The starting design was a 75-residue helical minibinder set against a bacterial BRCT domain-containing protein.

Target: MTDSVLAFFRQKENQRIIEKLRQAGVRLEEKKTKAKDLPLAGLEFVITGRLDVSPRPEAEVRIKALGGKAGSDVTRKTNYLVVGTDPGSKLARAQSLGTTILSEEEFLKMLKEAEGKSK

Starting binder: SPPNGFPEAMVEAAAEVIMKPFGYNDDPAIAVREAMKVVDEFPNKDLAIAGVMYRIEEGGDEKDLQKILDHIKNS

Backbone model:
Amino acid sequence: MTDSVLAFFRQKENQRIIEKLRQAGVRLEEKKTKAKDLPLAGLEFVITGRLDVSPRPEAEVRIKALGGKAGSDVTRKTNYLVVGTDPGSKLARAQSLGTTILSEEEFLKMLKEAEGKSK
Amino acid sequence: SPPNGFPEAMVEAAAEVIMKPFGYNDDPAIAVREAMKVVDEFPNKDLAIAGVMYRIEEGGDEKDLQKILDHIKNS
Repeated sequence: MTDSVLAFFRQKENQRIIEKLRQAGVRLEEKKTKAKDLPLAGLEFVITGRLDVSPRPEAEVRIKALGGKAGSDVTRKTNYLVVGTDPGSKLARAQSLGTTILSEEEFLKMLKEAEGKSK
Repeated sequence: SPPNGFPEAMVEAAAEVIMKPFGYNDDPAIAVREAMKVVDEFPNKDLAIAGVMYRIEEGGDEKDLQKILDHIKNS
């Protein structure tokens, strides 16, 4: 670890951002550890476009409650892209990476089945 | 570990913070502009750079991510 890295961690403002990052990281790691048996554990979803039945914020809460991750952008770690109305460039990216595409109907069916399995 | 000495979990968390606007904005031009505002508030440019580079390596859209990276390096 270099001296510049150590100096970075000692600064008060960097400690604030480090705590925000640690909280996000710690919560995600803790959630994965505690949620390892949840139905969507280990799966990352990205939503693009407008969902007609389940607004994005609600959909993201449901994904997370079932042990899954709601990502902001498509990467090679993305398991599913949920495509609503008027999707943006995320669809093209998902197609180029070979990401599995779900309609809103398919996605909601998956959530409903997963919620039925969680007690 | 990343070459910059940050733990991978910290770099991954930084990437998630920076990329948050892409989750709210399907228009990439808007998302990039909002992400630039996020990195402007980062107290450490090296961590922000590491986060963006991490996402490029994971297969994120390099056209958008390079704009953010250039912004960090030029500010």

Binder helix 1 rested Ala13 and Val17 on target Leu21, while the loop residue Asp26 formed a salt bridge with target Arg56. Binder helix 3 met the target's Thr75–Lys77 loop, and the turn after it reached target Arg93. All structures and binding changes here were computed, and none was checked by experiment.

## Round 1: Pro28 and Glu58

Asparagine in place of Pro28 and histidine in place of Glu58 gave a predicted loss. Pro28 had only grazed target Ser89, but Glu58 had packed against target Thr75 and Lys77, salt-bridged that lysine and shared a backbone hydrogen bond with target Arg76. Losing the negative charge may have mattered, though the variant could not be placed reliably.

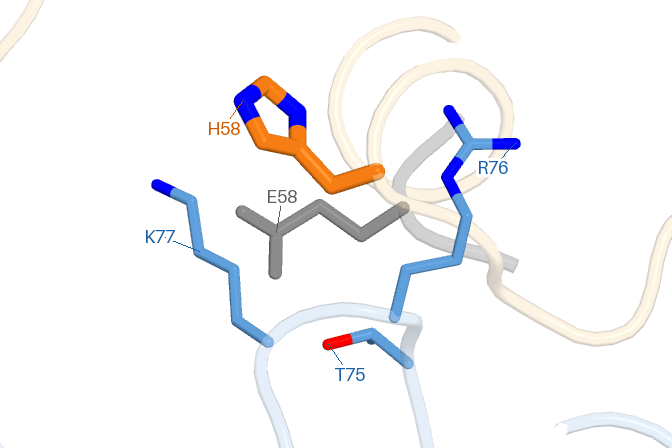
Histidine in place of Glu58 near target Thr75, Arg76 and Lys77, with the old side chain gray, the new one orange and target residues blue. Dashes in these pictures mark polar contacts in a single prediction; some don't hold up in repeat predictions, and the text doesn't count them.

## Round 2: Gly59 and Asp61

With tyrosine in place of Gly59 and glutamine in place of Asp61, predicted binding was reduced. Both original residues had engaged target Arg93, the glycine through its backbone and the aspartate by packing. No dependable pose emerged; perhaps the turn needed glycine's flexibility or the nearby acid.

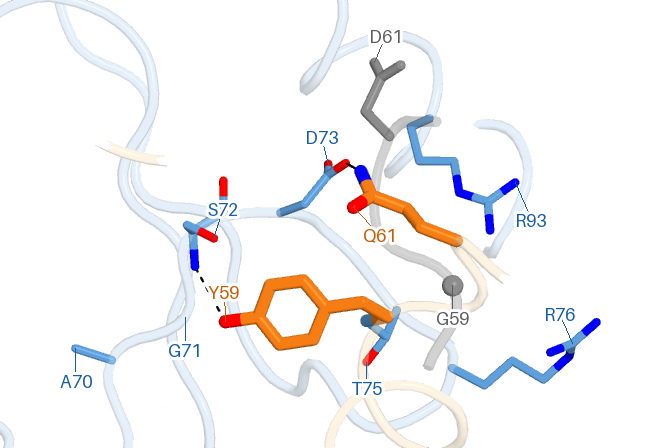
Tyrosine in place of Gly59 and glutamine in place of Asp61, with target Asp73, Arg76 and Arg93.

## Round 3: Glu57 and Glu58

Phenylalanine in place of Glu57 and tyrosine in place of Glu58 scored below the working design. The glutamates had made backbone hydrogen bonds to target Arg76. The new contacts were uncertain, but two neutral rings plausibly suited this basic loop less well than two acids.

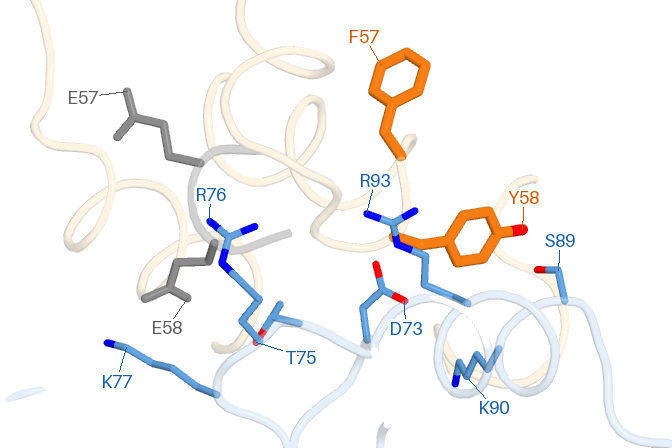
Phenylalanine in place of Glu57 and tyrosine in place of Glu58, overlaid on the earlier pose near target Arg76 and Lys77.

## Round 4: Met19 and Asp26

Phenylalanine in place of Met19, together with asparagine in place of Asp26, was predicted to be harmful. Met19 had leaned on target Asp73, while Asp26 had bonded to target Arg56 and the backbone of target Gly49. Asparagine cannot form a salt bridge, a possible cause, though there was no trustworthy pose to inspect.

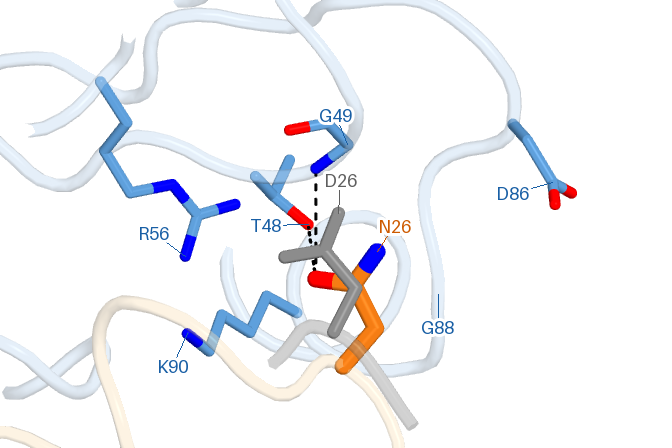
Asparagine in place of Asp26, near target Thr48, Gly49 and Arg56.

## Round 5: Glu12 and Arg55

The modelled interface deteriorated with valine in place of Glu12 and tyrosine in place of Arg55. Glu12 had brushed target Lys69 and Lys77, and Arg55 had brushed target Asp73 and Thr75. Such light contacts hardly explain the unsettled pose that followed, although both mutations removed complementary charges.

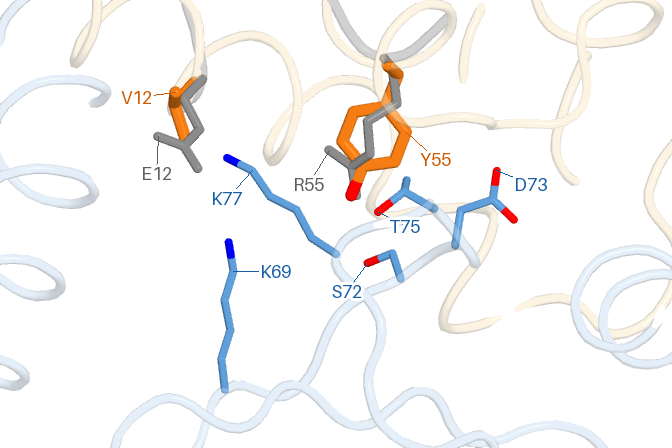
Valine in place of Glu12 and tyrosine in place of Arg55, overlaid on the earlier pose near target Lys69, Asp73 and Lys77.

## Round 6: Lys20 and Glu58

Tyrosine in place of Lys20 and aspartate in place of Glu58 left predicted binding essentially unchanged. The pose shifted, yet Tyr20 skimmed target Ser72 as the lysine had, and Asp58 kept the glutamate's contacts, including the bridge to target Lys77. This suggests charge mattered more than length at position 58. Neither mutation was kept.

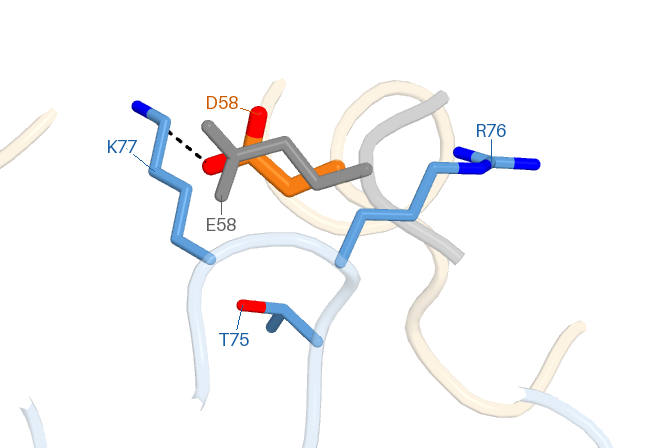
Aspartate in place of Glu58, beside target Thr75, Arg76 and Lys77.

## Round 7: Phe22 and Tyr54

Arginine in place of Phe22 and leucine in place of Tyr54 brought a predicted loss. Phe22's backbone had hydrogen-bonded to target Lys90, and Tyr54 to target Lys77. The variant's placement was unclear, but leucine lacks tyrosine's hydroxyl, and arginine may have been unwelcome near a lysine.

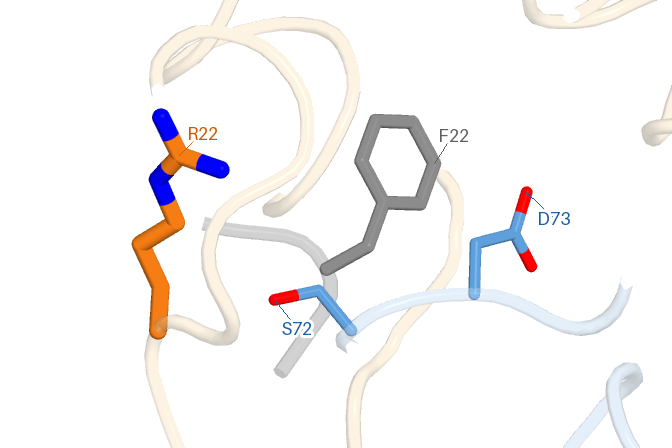
Arginine in place of Phe22, overlaid on the earlier pose beside target Ser72 and Asp73.

## Round 8: Glu12 and Phe22

A variant with tryptophan in place of Glu12 and threonine in place of Phe22 scored below the working design, still the starting sequence. It found no convincing pose. An acid near target Lys69 and Lys77 was gone, and threonine, a poor helix former, may have disturbed the backbone bond to target Lys90.

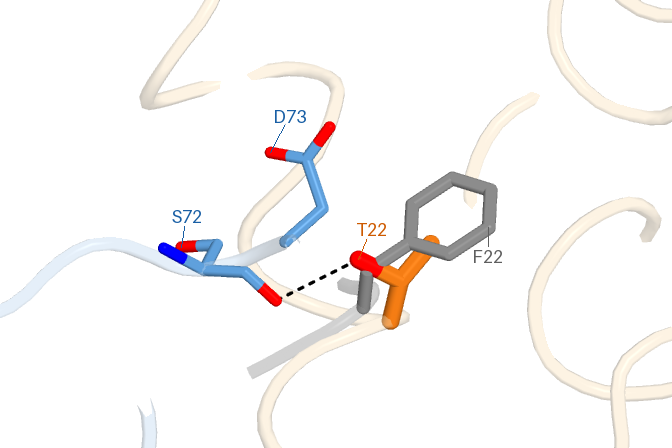
Threonine in place of Phe22, beside target Ser72 and Asp73.

## Round 9: Phe6 and Asn44

Tyrosine in place of Phe6 and glutamine in place of Asn44 gave a large predicted gain. Both old residues had rested on target Phe8. In the shifted pose, Gln44 hydrogen-bonded to target Glu13 and packed against it and target Ile17, while Tyr6 only grazed target Arg10 and Asn14. Binder Gly60 lost its backbone bond to target Arg93.

Glutamine's extra methylene may have helped it reach the target helix, but neither mutation was tested alone. Both entered the working design.

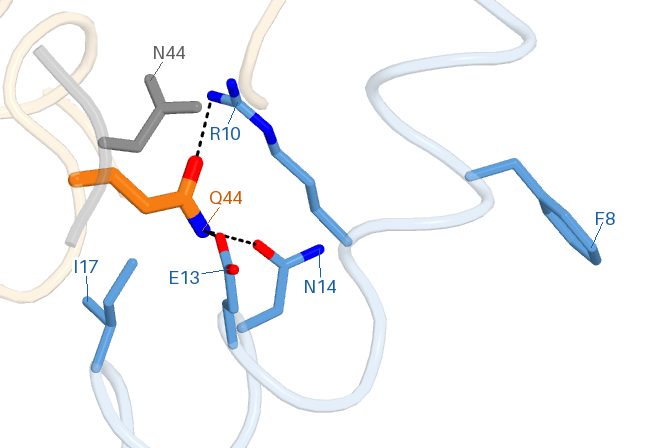
Glutamine in place of Asn44, with target Phe8, Glu13 and Ile17.

## Round 10: Asp46 and Leu47

With glutamate in place of both Asp46 and Leu47, predicted binding was sharply reduced. Asp46 had made no lasting contact, whereas Leu47 had packed against target Ile17. Putting a charge against that hydrophobic side chain was probably costly, though the new arrangement could not be resolved.

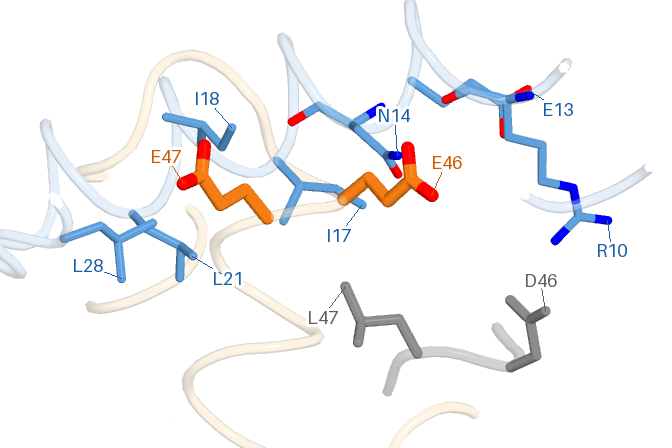
Glutamate in place of Asp46 and Leu47, overlaid on the earlier pose near target Asn14, Ile17 and Leu21.

## Round 11: Glu41 and Ile56

Aspartate in place of Glu41 and proline in place of Ile56 scored far below the working design. The originals had only lightly touched target Lys20 and Arg76, respectively. No reliable pose remained; proline may have distorted helix 3 just before the residues holding the target's basic loop.

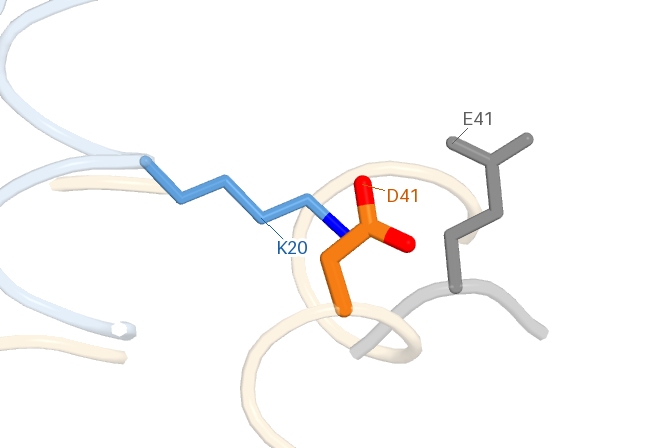
Aspartate in place of Glu41, overlaid on the earlier pose near target Lys20.

## Round 12: Pro3 and Gly23

The modelled interface improved with serine in place of Pro3 and alanine in place of Gly23. Position 3 had no steady contact either way. Ala23 kept the backbone bond to target Arg56 and exchanged a backbone bond with target Ser72 for packing, while binder Gly60 regained its bond to target Arg93. The added methyl may have improved the fit or steadied helix 1. Both mutations were carried forward.

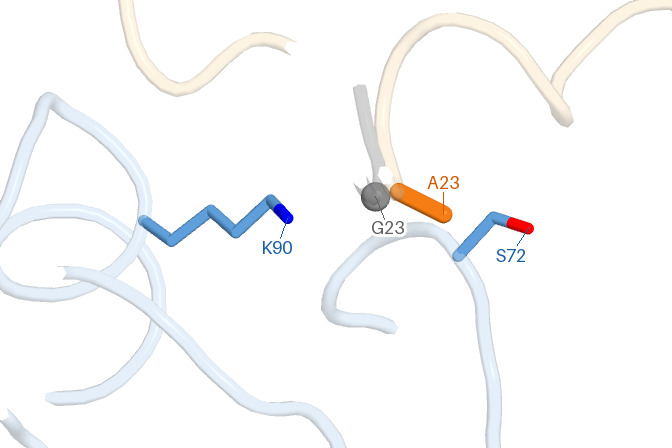
Alanine in place of Gly23, with target Ser72 and Lys90.

## Round 13: Lys20 and Glu41

Histidine in place of Lys20 and methionine in place of Glu41 were predicted to be very harmful as a pair. Position 20 still skimmed target Ser72, and position 41 lost a faint touch on target Ile17. These small contact changes do not explain the result.

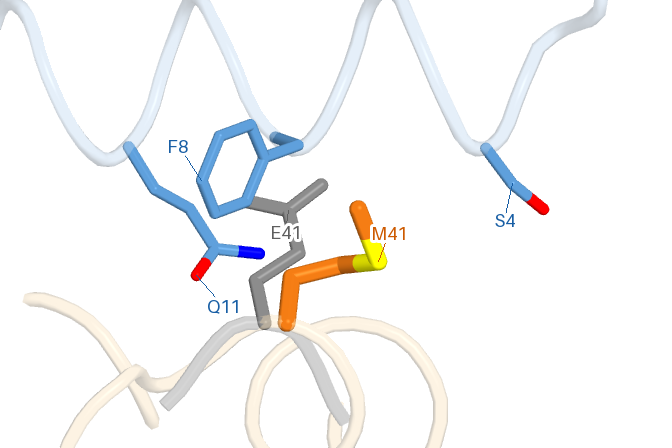
Methionine in place of Glu41, with the old binder overlaid on the new pose near target Ser4, Phe8 and Gln11.

## Round 14: Ala35 and Val39

Serine in place of Ala35 and alanine in place of Val39 improved predicted binding. Neither helix 2 position had steady target contact before or after, so the effect was presumably indirect. Binder Glu16 gained packing on target Val26, binder Met19 a backbone bond to target Ser72, and binder Phe22 packing on target Asp73. Meanwhile, binder Asp26 lost a salt bridge to target Lys90, and binder Pro43 left target Asn14. Both mutations joined the working design.

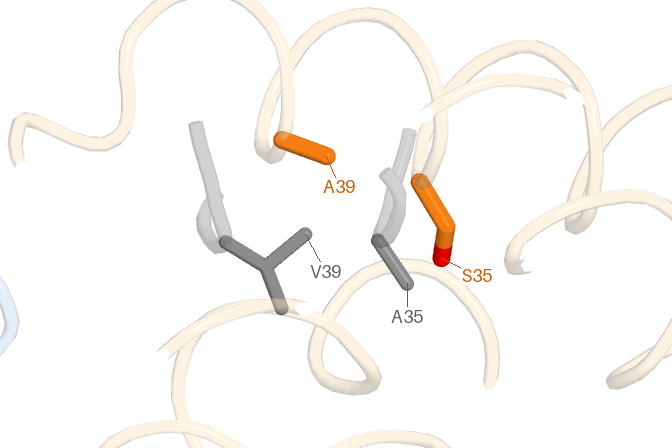
Serine in place of Ala35 and alanine in place of Val39, with no target residue near enough to draw.

## Round 15: Tyr6 and Glu16

Histidine in place of both Tyr6 and Glu16 produced a large predicted loss. His6 hydrogen-bonded to target Asn14, where the tyrosine had by then made no steady contact, and binder Asp26 recovered its bridge to target Lys90. However, position 16 lost its packing on target Val26, as did binder Phe42 on target Leu21. The lost hydrophobic contact may have outweighed the polar additions.

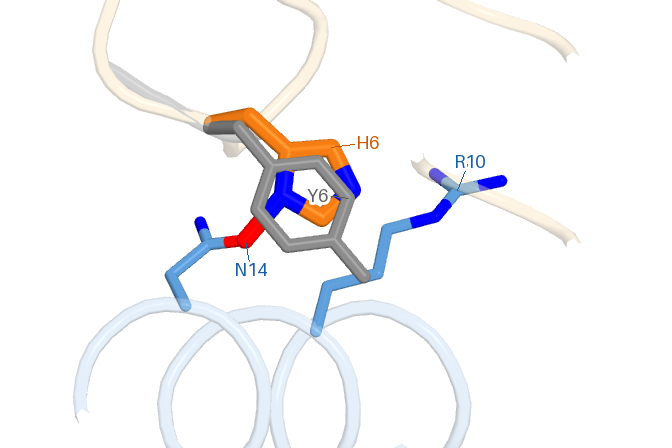
Histidine in place of Tyr6, with the old binder overlaid on the new pose near target Arg10 and Asn14.

## Round 16: Asp26 and Glu58

With lysine in place of Asp26 and tryptophan in place of Glu58, the modelled interface deteriorated severely. Asp26 had held target Thr48, Gly49 and Arg56, and Glu58 the target's Thr75–Lys77 loop. The variant could not be positioned with confidence, plausibly because both salt-bridging acids were gone and lysine would repel the arginine.

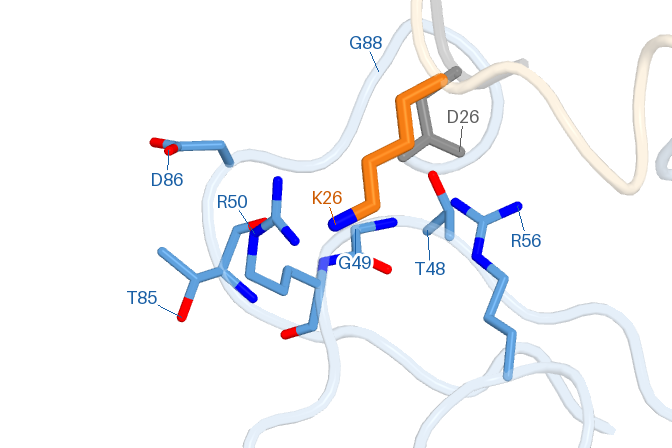
Lysine in place of Asp26, overlaid on the earlier pose near target Thr48, Gly49 and Arg56.

## What the predictions favor

The best design came from round 14 and scored far above the start, with a confidently predicted interface. Its new residues were Ser3, Tyr6, Ala23, Ser35, Ala39 and Gln44.

Final binder: SPSNGYPEAMVEAAAEVIMKPFAYNDDPAIAVRESMKVADEFPQKDLAIAGVMYRIEEGGDEKDLQKILDHIKNS

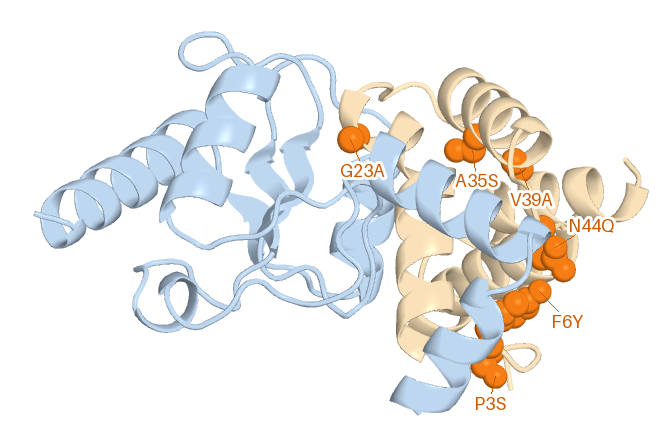
The final complex, with the target pale blue, the binder pale orange and side chains that differ from the start as orange spheres.

The predictions favor nonpolar packing on the target's Ile17 and Leu21. Binder Ala13, Val17 and Phe42 covered the leucine, while binder Pro43, Leu47 and the long side chain of Gln44 covered the isoleucine.

They also favor acids at binder positions 26 and 58, facing target Arg56 and Lys77, with either aspartate or glutamate apparently serving at 58. Binder Tyr54 added a hydrogen bond to target Lys77, and binder Arg55 a salt bridge to target Asp73. Backbone bonds from binder positions 19, 22, 23, 57 and 59 argue for preserving the local shape, including Phe22, Ala23 and Gly59.

Because the mutations came in pairs, the cautions are inferences: avoid neutralizing or reversing those two acids, charging position 47, putting proline in helix 3, or trading hydrophobic packing for polar contacts.